# Side-chain preferences of a minibinder against a Yersinia tail fiber assembly protein

The starting design is a 66-residue minibinder that lays two helices against a mostly helical face of a Yersinia tail fiber assembly protein.

Target sequence: MNDIWTGTAWEIDQQALKARHIATASQQKTALINQVSDHINILHDAIAIDNQQTDIQQLAALKQYRVALMRIDPDTAPEIDWPALPQ

Starting binder sequence: SLERALREFERELPRIIEDNARLFEEYGGGGNAEIVLFLAFLDIEDLILSFLDKNREVIEAELAAQ

The predicted pose of the binder on its target:
């Protein structure tokens, strides 16, 4: 915040802030992918038991969400358009 | 390494195709064929994106050496 004071300190502070945003986004991406992967595994087990058309459609929605997460580039943080969890 | 990553990819793609072929045989009748095919494409896209993400540094280094 006091970078004008030292010239290059402003640039270093902005690089550190950007790096923090990238690390936070990368951690969030990994966490969301792990969470939806657990949901997908649970739904796979349910389909093997119950064979419902609704479960197959939900599986496709969850896999589509996971692909959208995989496409997120954390280097664009903090301007990230996180996909919405399907209902 | 890139070679190890490519060998893993080469093993995983046939497995995805086989698993989804079994799903198609079991559930693909009665109008489910399109959604089962879509599931297969989603699995393949996930594999490709996961491969690129896991090997980003190796791939970038190889491209920079070109």
């Amino acid at each position: 915040m006091n970078d004008i004071w030292t010239g290059t300190a402003w640039e270093i502070d902005q690089q550190a802030l950007k790096a923090r945003h990238i690390a936070t986004a990368s951690q969030q991406k990994t966490a969301l992918i792990n969470q939806v992967s657990d949901h997908i595994n649970i739904l796979h087990d349910a389909i093997a038991i119950d064979n419902q058309q609704t479960d197959i459609q939900q599986l496709a929605a969850l896999k589509q969400y996971r692909v959208a997460l995989m496409r997120i580039d954390p280097d664009t943080a903090p301007e990230i358009d996180w996909p919405a969890l399907p209902q | 390494s890139l070679e190890r990553a490519l060998r893993e990819f080469e093993r995983e793609l046939p497995r995805i195709i086989e698993d989804n072929a079994r799903l198609f045989e079991e559930y693909g009748g009665g109008g489910n064929a399109e959604i089962v095919l879509f599931l297969a494409f989603l699995d393949i896209e996930d594999l490709i994106l996961s491969f690129l993400d896991k090997n980003r540094e190796v791939i970038e280094a190889e491209l920079a050496a070109q």

Binder helix 2 supplies most of the interface. At one end, its Asn32 hydrogen bonds to target Gln53, and its Ile35, Phe38, Leu39 and Leu42 cover the target surface from Ile56 to Gln64. Further along, binder Asp43, Glu45, Asp46 and Arg56 form salt bridges with target Lys63, Arg71, Arg66 and Asp75 respectively, while binder Leu49 rests on target Met70. From helix 1, binder Tyr27 reaches target Ile47, Asn51 and Ile56.

All structures and binding outcomes here are computational estimates, and none has been measured.

## The middle of helix 2 and the contact from helix 1

The first step, D46N, is favored by the calculation and becomes the current lead, the design on which further mutations are made. Binder Asp46 forms a salt bridge with target Arg66, whereas the similarly sized but neutral Asn46 simply lies against it. The charge pair appears dispensable, perhaps because it does not repay the cost of stripping water from a carboxylate.

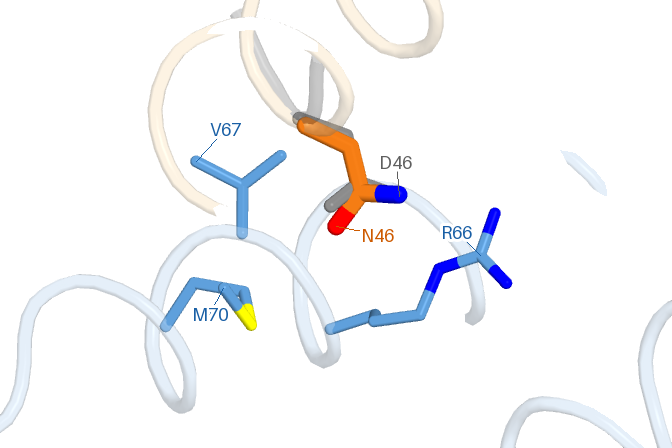
D46N beside target Arg66, Val67 and Met70, with the old side chain in gray, the new one in orange and target residues in blue. The close-ups each come from a single predicted structure, whose polar contacts are dashed; the discussion ignores those that don't recur across predictions.

Y27H/L39I is predicted to boost binding, and both mutations are carried forward. Binder His27 keeps the tyrosine's contacts with target Ile47, Asn51 and Ile56, though not its hydrogen bond to the Ile47 backbone. Binder Ile39 touches target Leu59 and Ala60 as leucine does and also reaches Lys63. Branching closer to the backbone may fit this spot better, but this step cannot divide the credit.

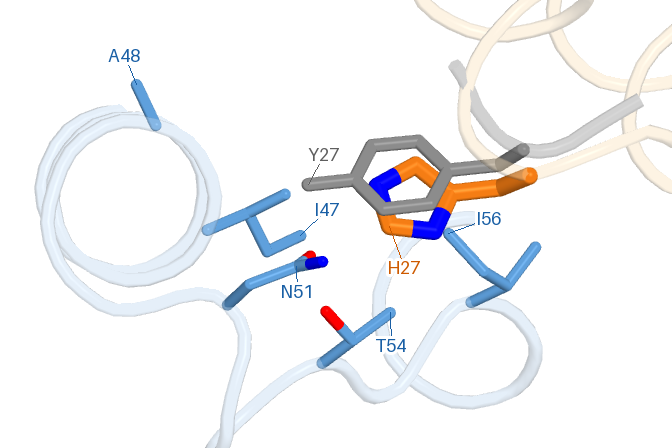
Y27H among target Ile47, Ala48, Asn51, Thr54 and Ile56.

L42Y/L49E is predicted to bind far worse and is dropped. In the current lead, binder Leu42 sits against target Ala60, Lys63 and Gln64, and binder Leu49 against target Met70. The variant cannot be placed reliably, so its contacts are unknown. A bulky ring could crowd the first site, and a carboxylate could be a poor partner for methionine at the second.

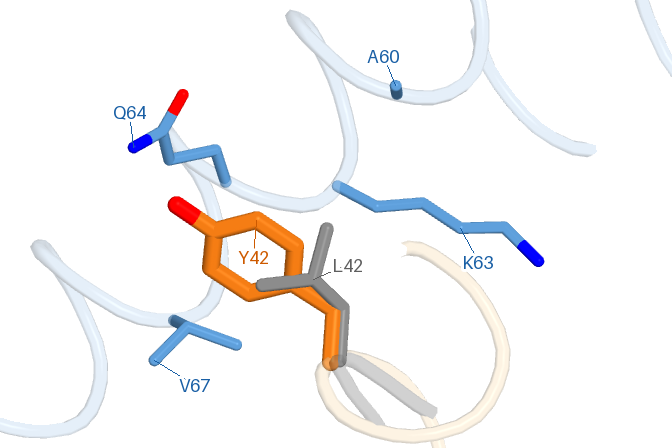
L42Y superimposed on the earlier design's pose, with target Ala60, Lys63, Gln64 and Val67.

The next step, F38Y/D43N, is strongly disfavored by the calculation. Before the change, binder Phe38 touches target Gln64 and binder Asp43 forms a salt bridge with target Lys63; afterward, no dependable binding mode emerges. Asparagine cannot preserve that charge pair, which is a plausible cause, although the hydroxyl added at position 38 may also matter.

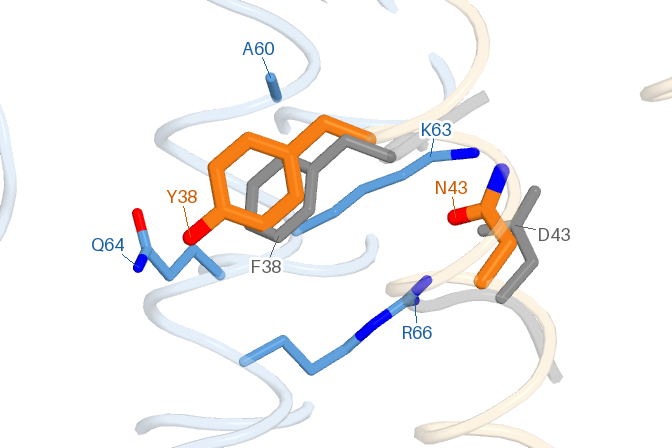
F38Y/D43N overlaid on the earlier design's pose, near target Ala60, Lys63, Gln64 and Arg66.

L23H/I39Y is predicted to diminish binding sharply. Binder Leu23 only grazes target Ile56 and Leu59, while binder Ile39 is seated against target Leu59, Ala60 and Lys63. The variant's position on the target is uncertain. Tyrosine may be too large where the helices approach so closely, but its effect cannot be separated from that of the polar histidine.

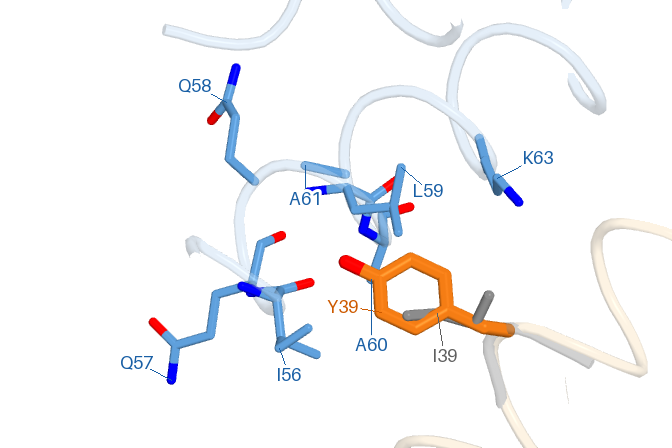
I39Y placed on the earlier design's pose, with target Ile56 through Ala61 and Lys63.

With D43M/R56K, predicted binding is much worse, and the current lead stands. Methionine removes the charge that binder Asp43 offers target Lys63. Lysine retains the charge of binder Arg56, which by now has only a marginal contact with target Asp75. Position 43 is therefore the likelier cause on chemical grounds, though there is no trustworthy model of this complex to check.

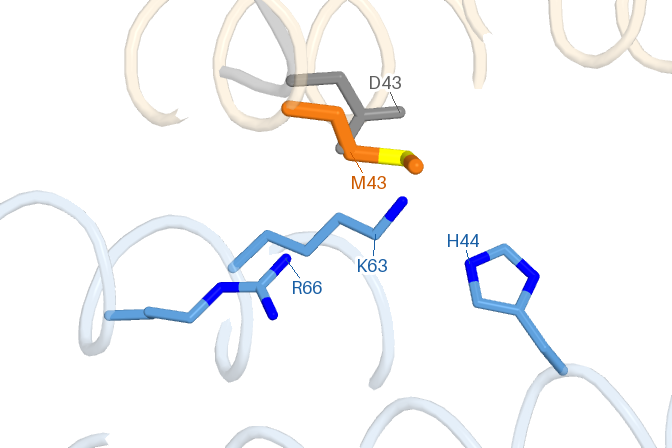
D43M mapped onto the earlier design's pose, with target His44, Lys63 and Arg66.

## The surfaces around target Ile56 and Arg71

I35K/F38S is disfavored by the calculation and is not kept. Binder Ile35 covers target Ile56, Gln57 and Ala60, and Lys35 retains only Ile56 and Gln57. Binder Ser38 gives up the phenylalanine's contact with target Gln64 and just brushes Ala60. Both mutations make a nonpolar face more polar, which probably outweighs the closer contact that binder Leu23 gains with target Ile56.

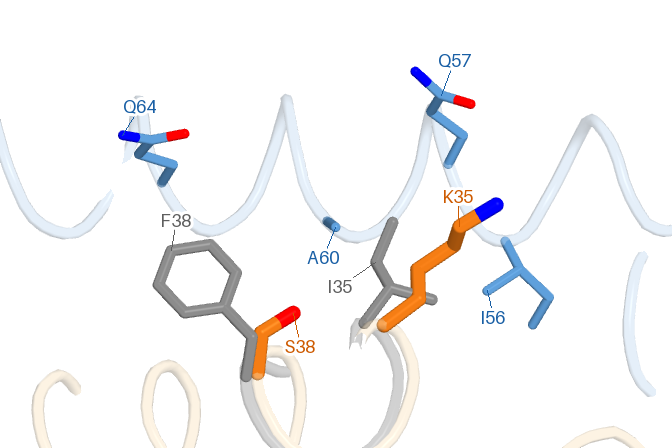
I35K/F38S facing target Ile56, Gln57, Ala60 and Gln64.

L23R/I35L leaves predicted binding about the same, so the current lead is retained. Binder Arg23 replaces a glancing leucine contact and brings its positive charge near target Lys63, also positive. Binder Leu35 stays on target Ile56 and Gln57 but leaves Ala60. Neither change looks helpful, and the contacts do not explain why the pair is tolerated.

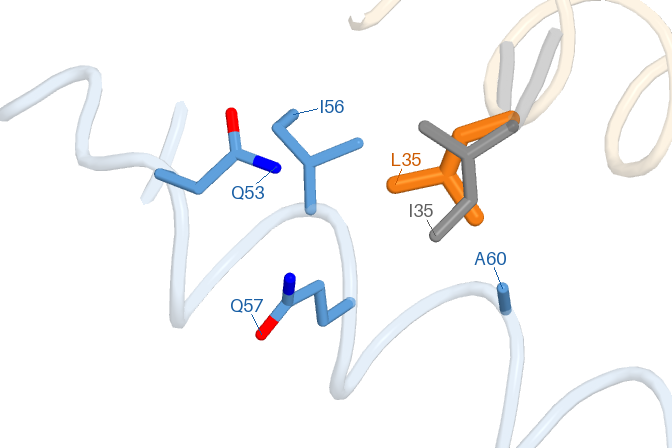
I35L with target Gln53, Ile56, Gln57 and Ala60.

E45D is neutral in the calculation and is not adopted. Although shorter by a methylene group, binder Asp45 keeps both the contact with target Val67 and the salt bridge to target Arg71. Binder Leu49 also comes against that arginine, whose long, flexible side chain seems able to meet either acid.

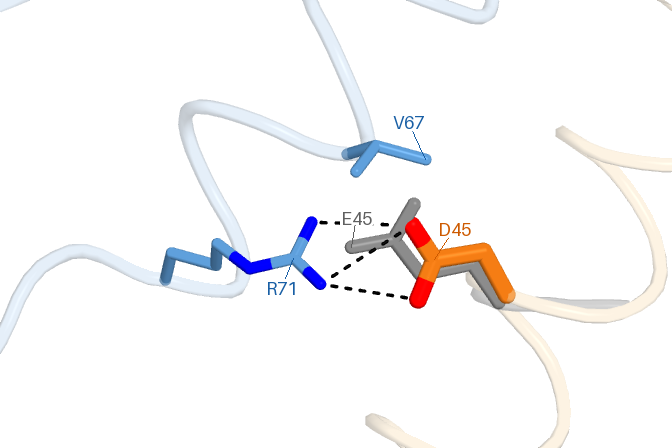
E45D next to target Val67 and Arg71.

L23F is predicted to bind better and becomes the current lead. Where binder Leu23 scarcely reaches target Ile56 and Leu59, Phe23 lies against target His44, Ile47 and Leu59. The larger ring plausibly fills a mostly nonpolar space that leucine leaves open. Contacts also appear at the far end of the interface: binder Leu49 meets target Arg71, and binder Asp53 and Arg56 form salt bridges with target Lys29 and Asp73 respectively.

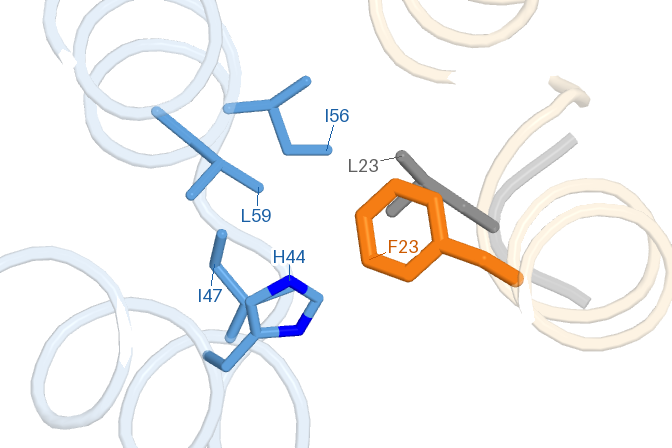
L23F among target His44, Ile47, Ile56 and Leu59.

## The surface around target Met70

N46H is predicted to diminish binding greatly. In the current lead, binder Asn46 only skims target Arg66, Val67 and Met70. His46 finds no consistent partner, and the binder shifts, losing the contact of its Ile39 with target Lys63 and the salt bridges to target Lys29 and Asp73. A lightly engaged position can still be restrictive, perhaps here because there is too little room for a ring.

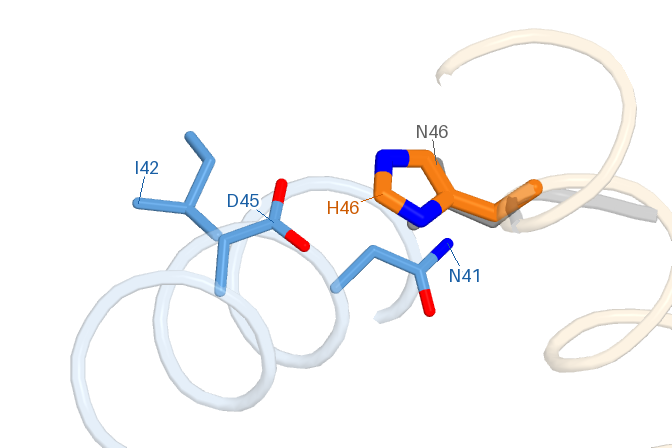
N46H with the old binder superimposed on the new pose, near target Asn41, Ile42 and Asp45.

L49V makes no appreciable difference to predicted binding, and leucine stays. Binder Val49 touches target Met70 and Arg71 just as Leu49 does, while binder Phe38 settles closer to target Ala60. A smaller aliphatic side chain appears sufficient to cover this patch.

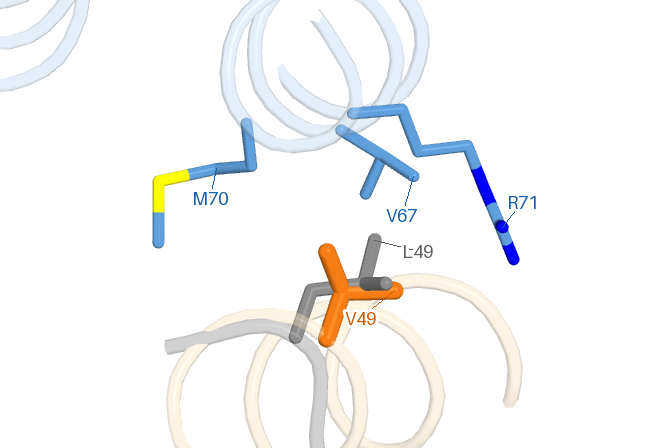
L49V beside target Val67, Met70 and Arg71.

D43M/S50Y is heavily disfavored by the calculation, which finds no reliable arrangement for the complex. Methionine again rules out the salt bridge from binder Asp43 to target Lys63, and tyrosine adds bulk where binder Ser50 hardly reaches target Met70. Every variant lacking Asp43 fares much worse in the predictions, which points to that charge, although each carries a second mutation.

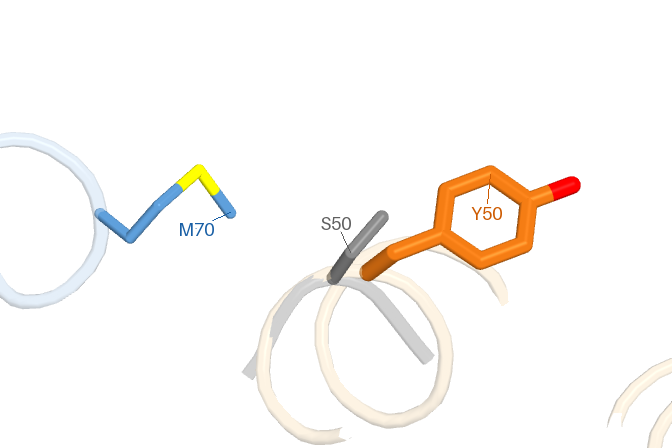
S50Y overlaid on the earlier design's pose, beside target Met70.

## The flanks and the nonpolar center

H27F/I39V is predicted to bind far worse than the current lead. Binder Phe27 still touches target Ile47 and Asn51, but cannot make the hydrogen bond that His27 now forms with Asn51. Binder Val39, a carbon smaller than isoleucine, holds target Ala60 and Lys63 but loses Leu59. Either the missing polar bond or the thinner packing could be responsible, or both together.

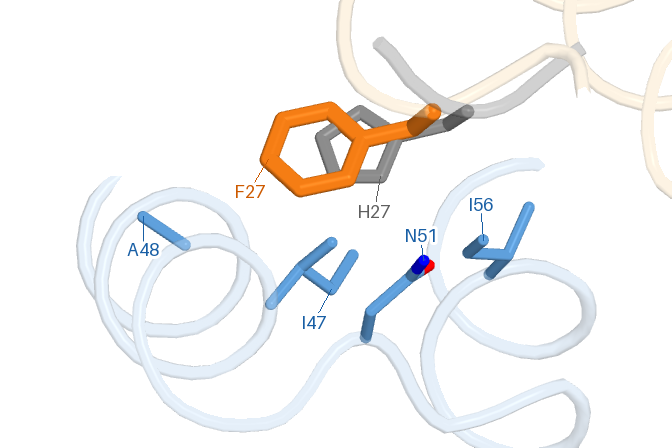
H27F with target Ile47, Ala48, Asn51 and Ile56.

For E45Y, the prediction is essentially unchanged, and glutamate is kept. Binder Tyr45 preserves the contact with target Val67 and trades the salt bridge to target Arg71 for packing and a hydrogen bond with the same residue. Together with E45D, this suggests that position 45 can engage the arginine in several ways and need not be charged.

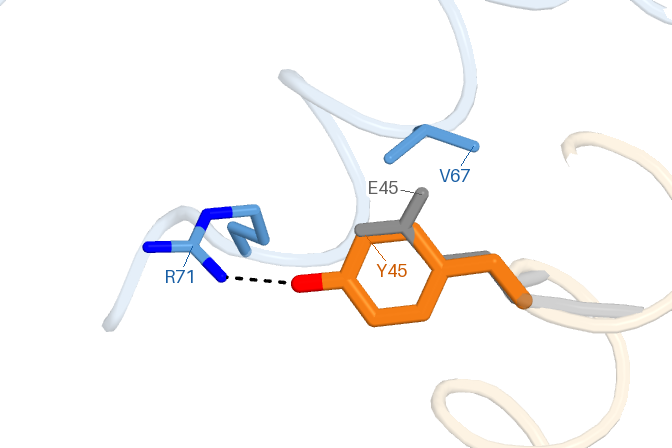
E45Y facing target Val67 and Arg71.

I35Q is predicted to diminish binding and is set aside. Binder Gln35 reaches the same target residues as Ile35, namely Ile56, Gln57 and Ala60, so the contacts alone do not account for the result. The likely difference is chemical, since a polar amide is a poorer match than a hydrocarbon for the target's isoleucine and alanine.

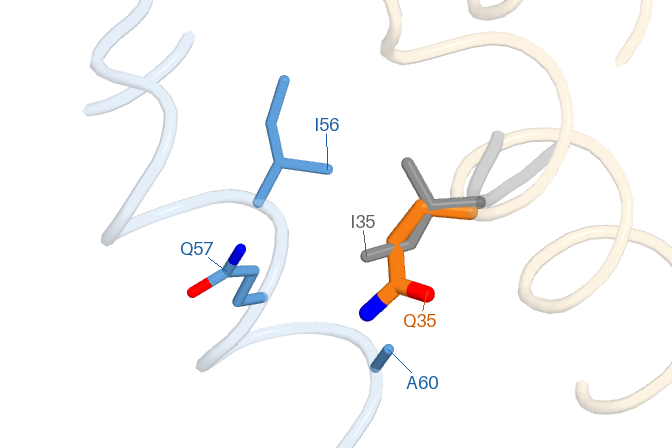
I35Q alongside target Ile56, Gln57 and Ala60.

F38R is strongly disfavored by the calculation. Binder Phe38 has only light contact with target Ala60 and Gln64 in the current lead, whereas Arg38 lies against target Met70 in a shifted complex. Binder His27, Leu42 and Leu49 lose their respective contacts with target Asn51, Ala60 and Arg71. A long, positively charged side chain here may be incompatible with the original seating.

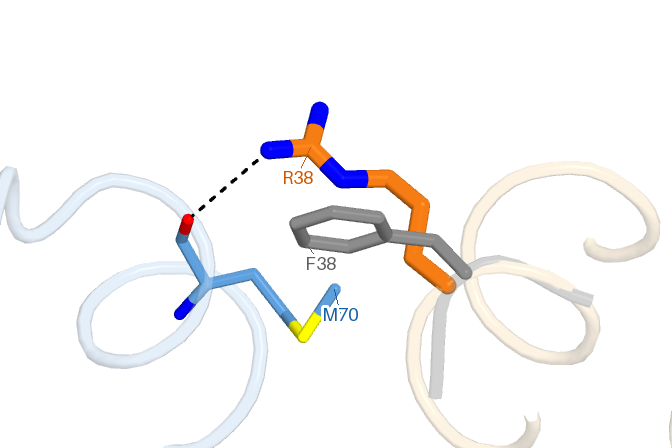
F38R and target Met70, with the old binder overlaid on the new pose.

With L42M, the design is predicted to bind much worse. Binder Leu42 nestles among target Ala60, Lys63 and Gln64, but the variant docks differently, with Met42 against target Ile33 and Arg66. Methionine is nonpolar and similar in size, so the result suggests that leucine's branched shape matters in addition to its hydrophobicity.

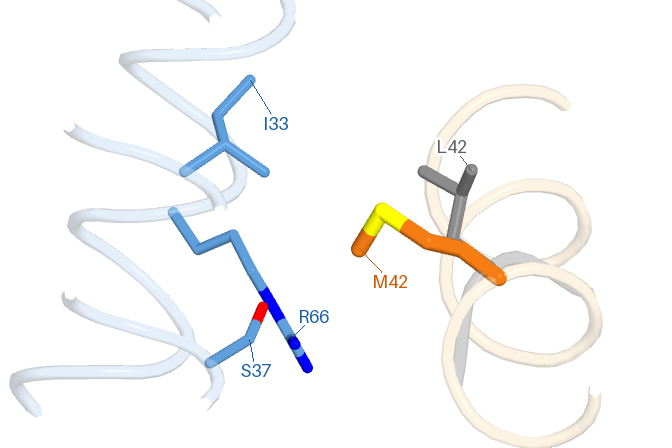
L42M with the old binder placed on the new pose, near target Ile33, Ser37 and Arg66.

I39L, which restores the starting residue, is disfavored by the calculation. Binder Ile39 contacts target Leu59, Ala60 and Lys63, while Leu39 lands on target Arg66, Val67 and Met70 in a different binding mode. This isolates a predicted preference for isoleucine in the current lead, and suggests that L39I contributes to the earlier gain from Y27H/L39I.

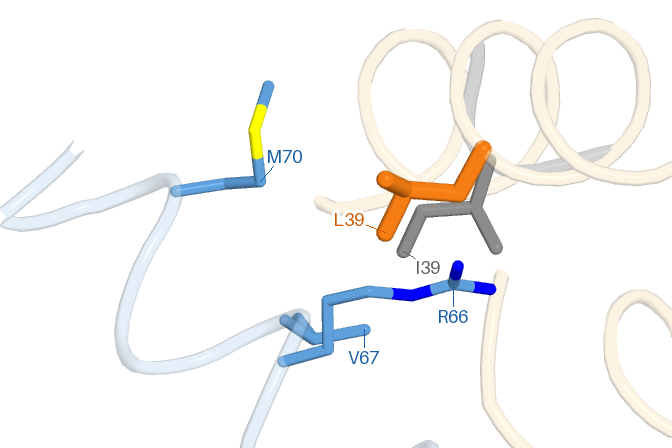
I39L with the old binder aligned to the new pose, beside target Arg66, Val67 and Met70.

## The whole interface

The best design in the series carries L23F/Y27H/L39I/D46N. It is predicted to bind far better than the starting design, and its interface is modelled with confidence.

Final binder sequence: SLERALREFERELPRIIEDNARFFEEHGGGGNAEIVLFIAFLDIENLILSFLDKNREVIEAELAAQ

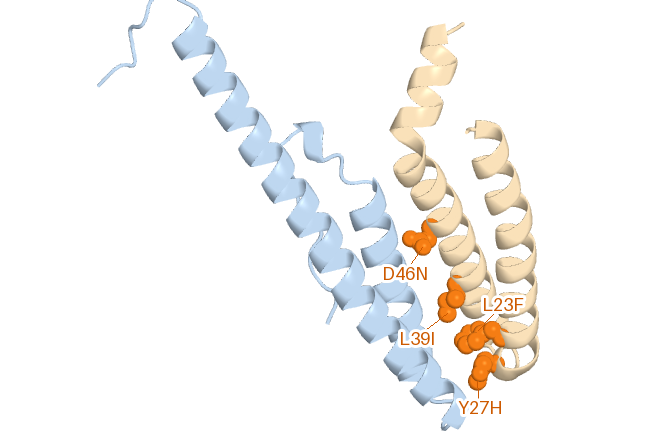
The whole final complex, with the target in pale blue, the binder in pale orange and the side chains of L23F/Y27H/L39I/D46N as orange spheres.

The predictions favor a closely fitted aliphatic stripe on binder helix 2, with Ile35, Ile39 and Leu42 surrounding target Ala60. Shape appears important at positions 39 and 42, where even conservative replacements are disfavored, and position 35 is best kept nonpolar. Binder Phe38 is worth retaining beside this stripe despite its light contact. On helix 1, the calculation favors phenylalanine at position 23 against target His44, Ile47 and Leu59.

The favored polar arrangement includes binder Asp43 paired with target Lys63 and binder His27 hydrogen bonded to target Asn51, although neither position is tested alone. The model also joins binder Asn32 to target Gln53, binder Asp53 to target Lys29, and binder Arg56 to target Asp73 and Asp75. At binder position 46, small, neutral asparagine is preferred over aspartate and histidine. There is more freedom at position 45, which accepts glutamate, aspartate or tyrosine, and at 49, which accepts leucine or valine.

The predictions argue directly against glutamine at binder position 35, arginine at 38, leucine at 39, methionine at 42 and histidine at 46. With less certainty, because the evidence comes from paired mutations, they also discourage tyrosine at 39 or 42, an acid at 49, and loss of the negative charge at 43.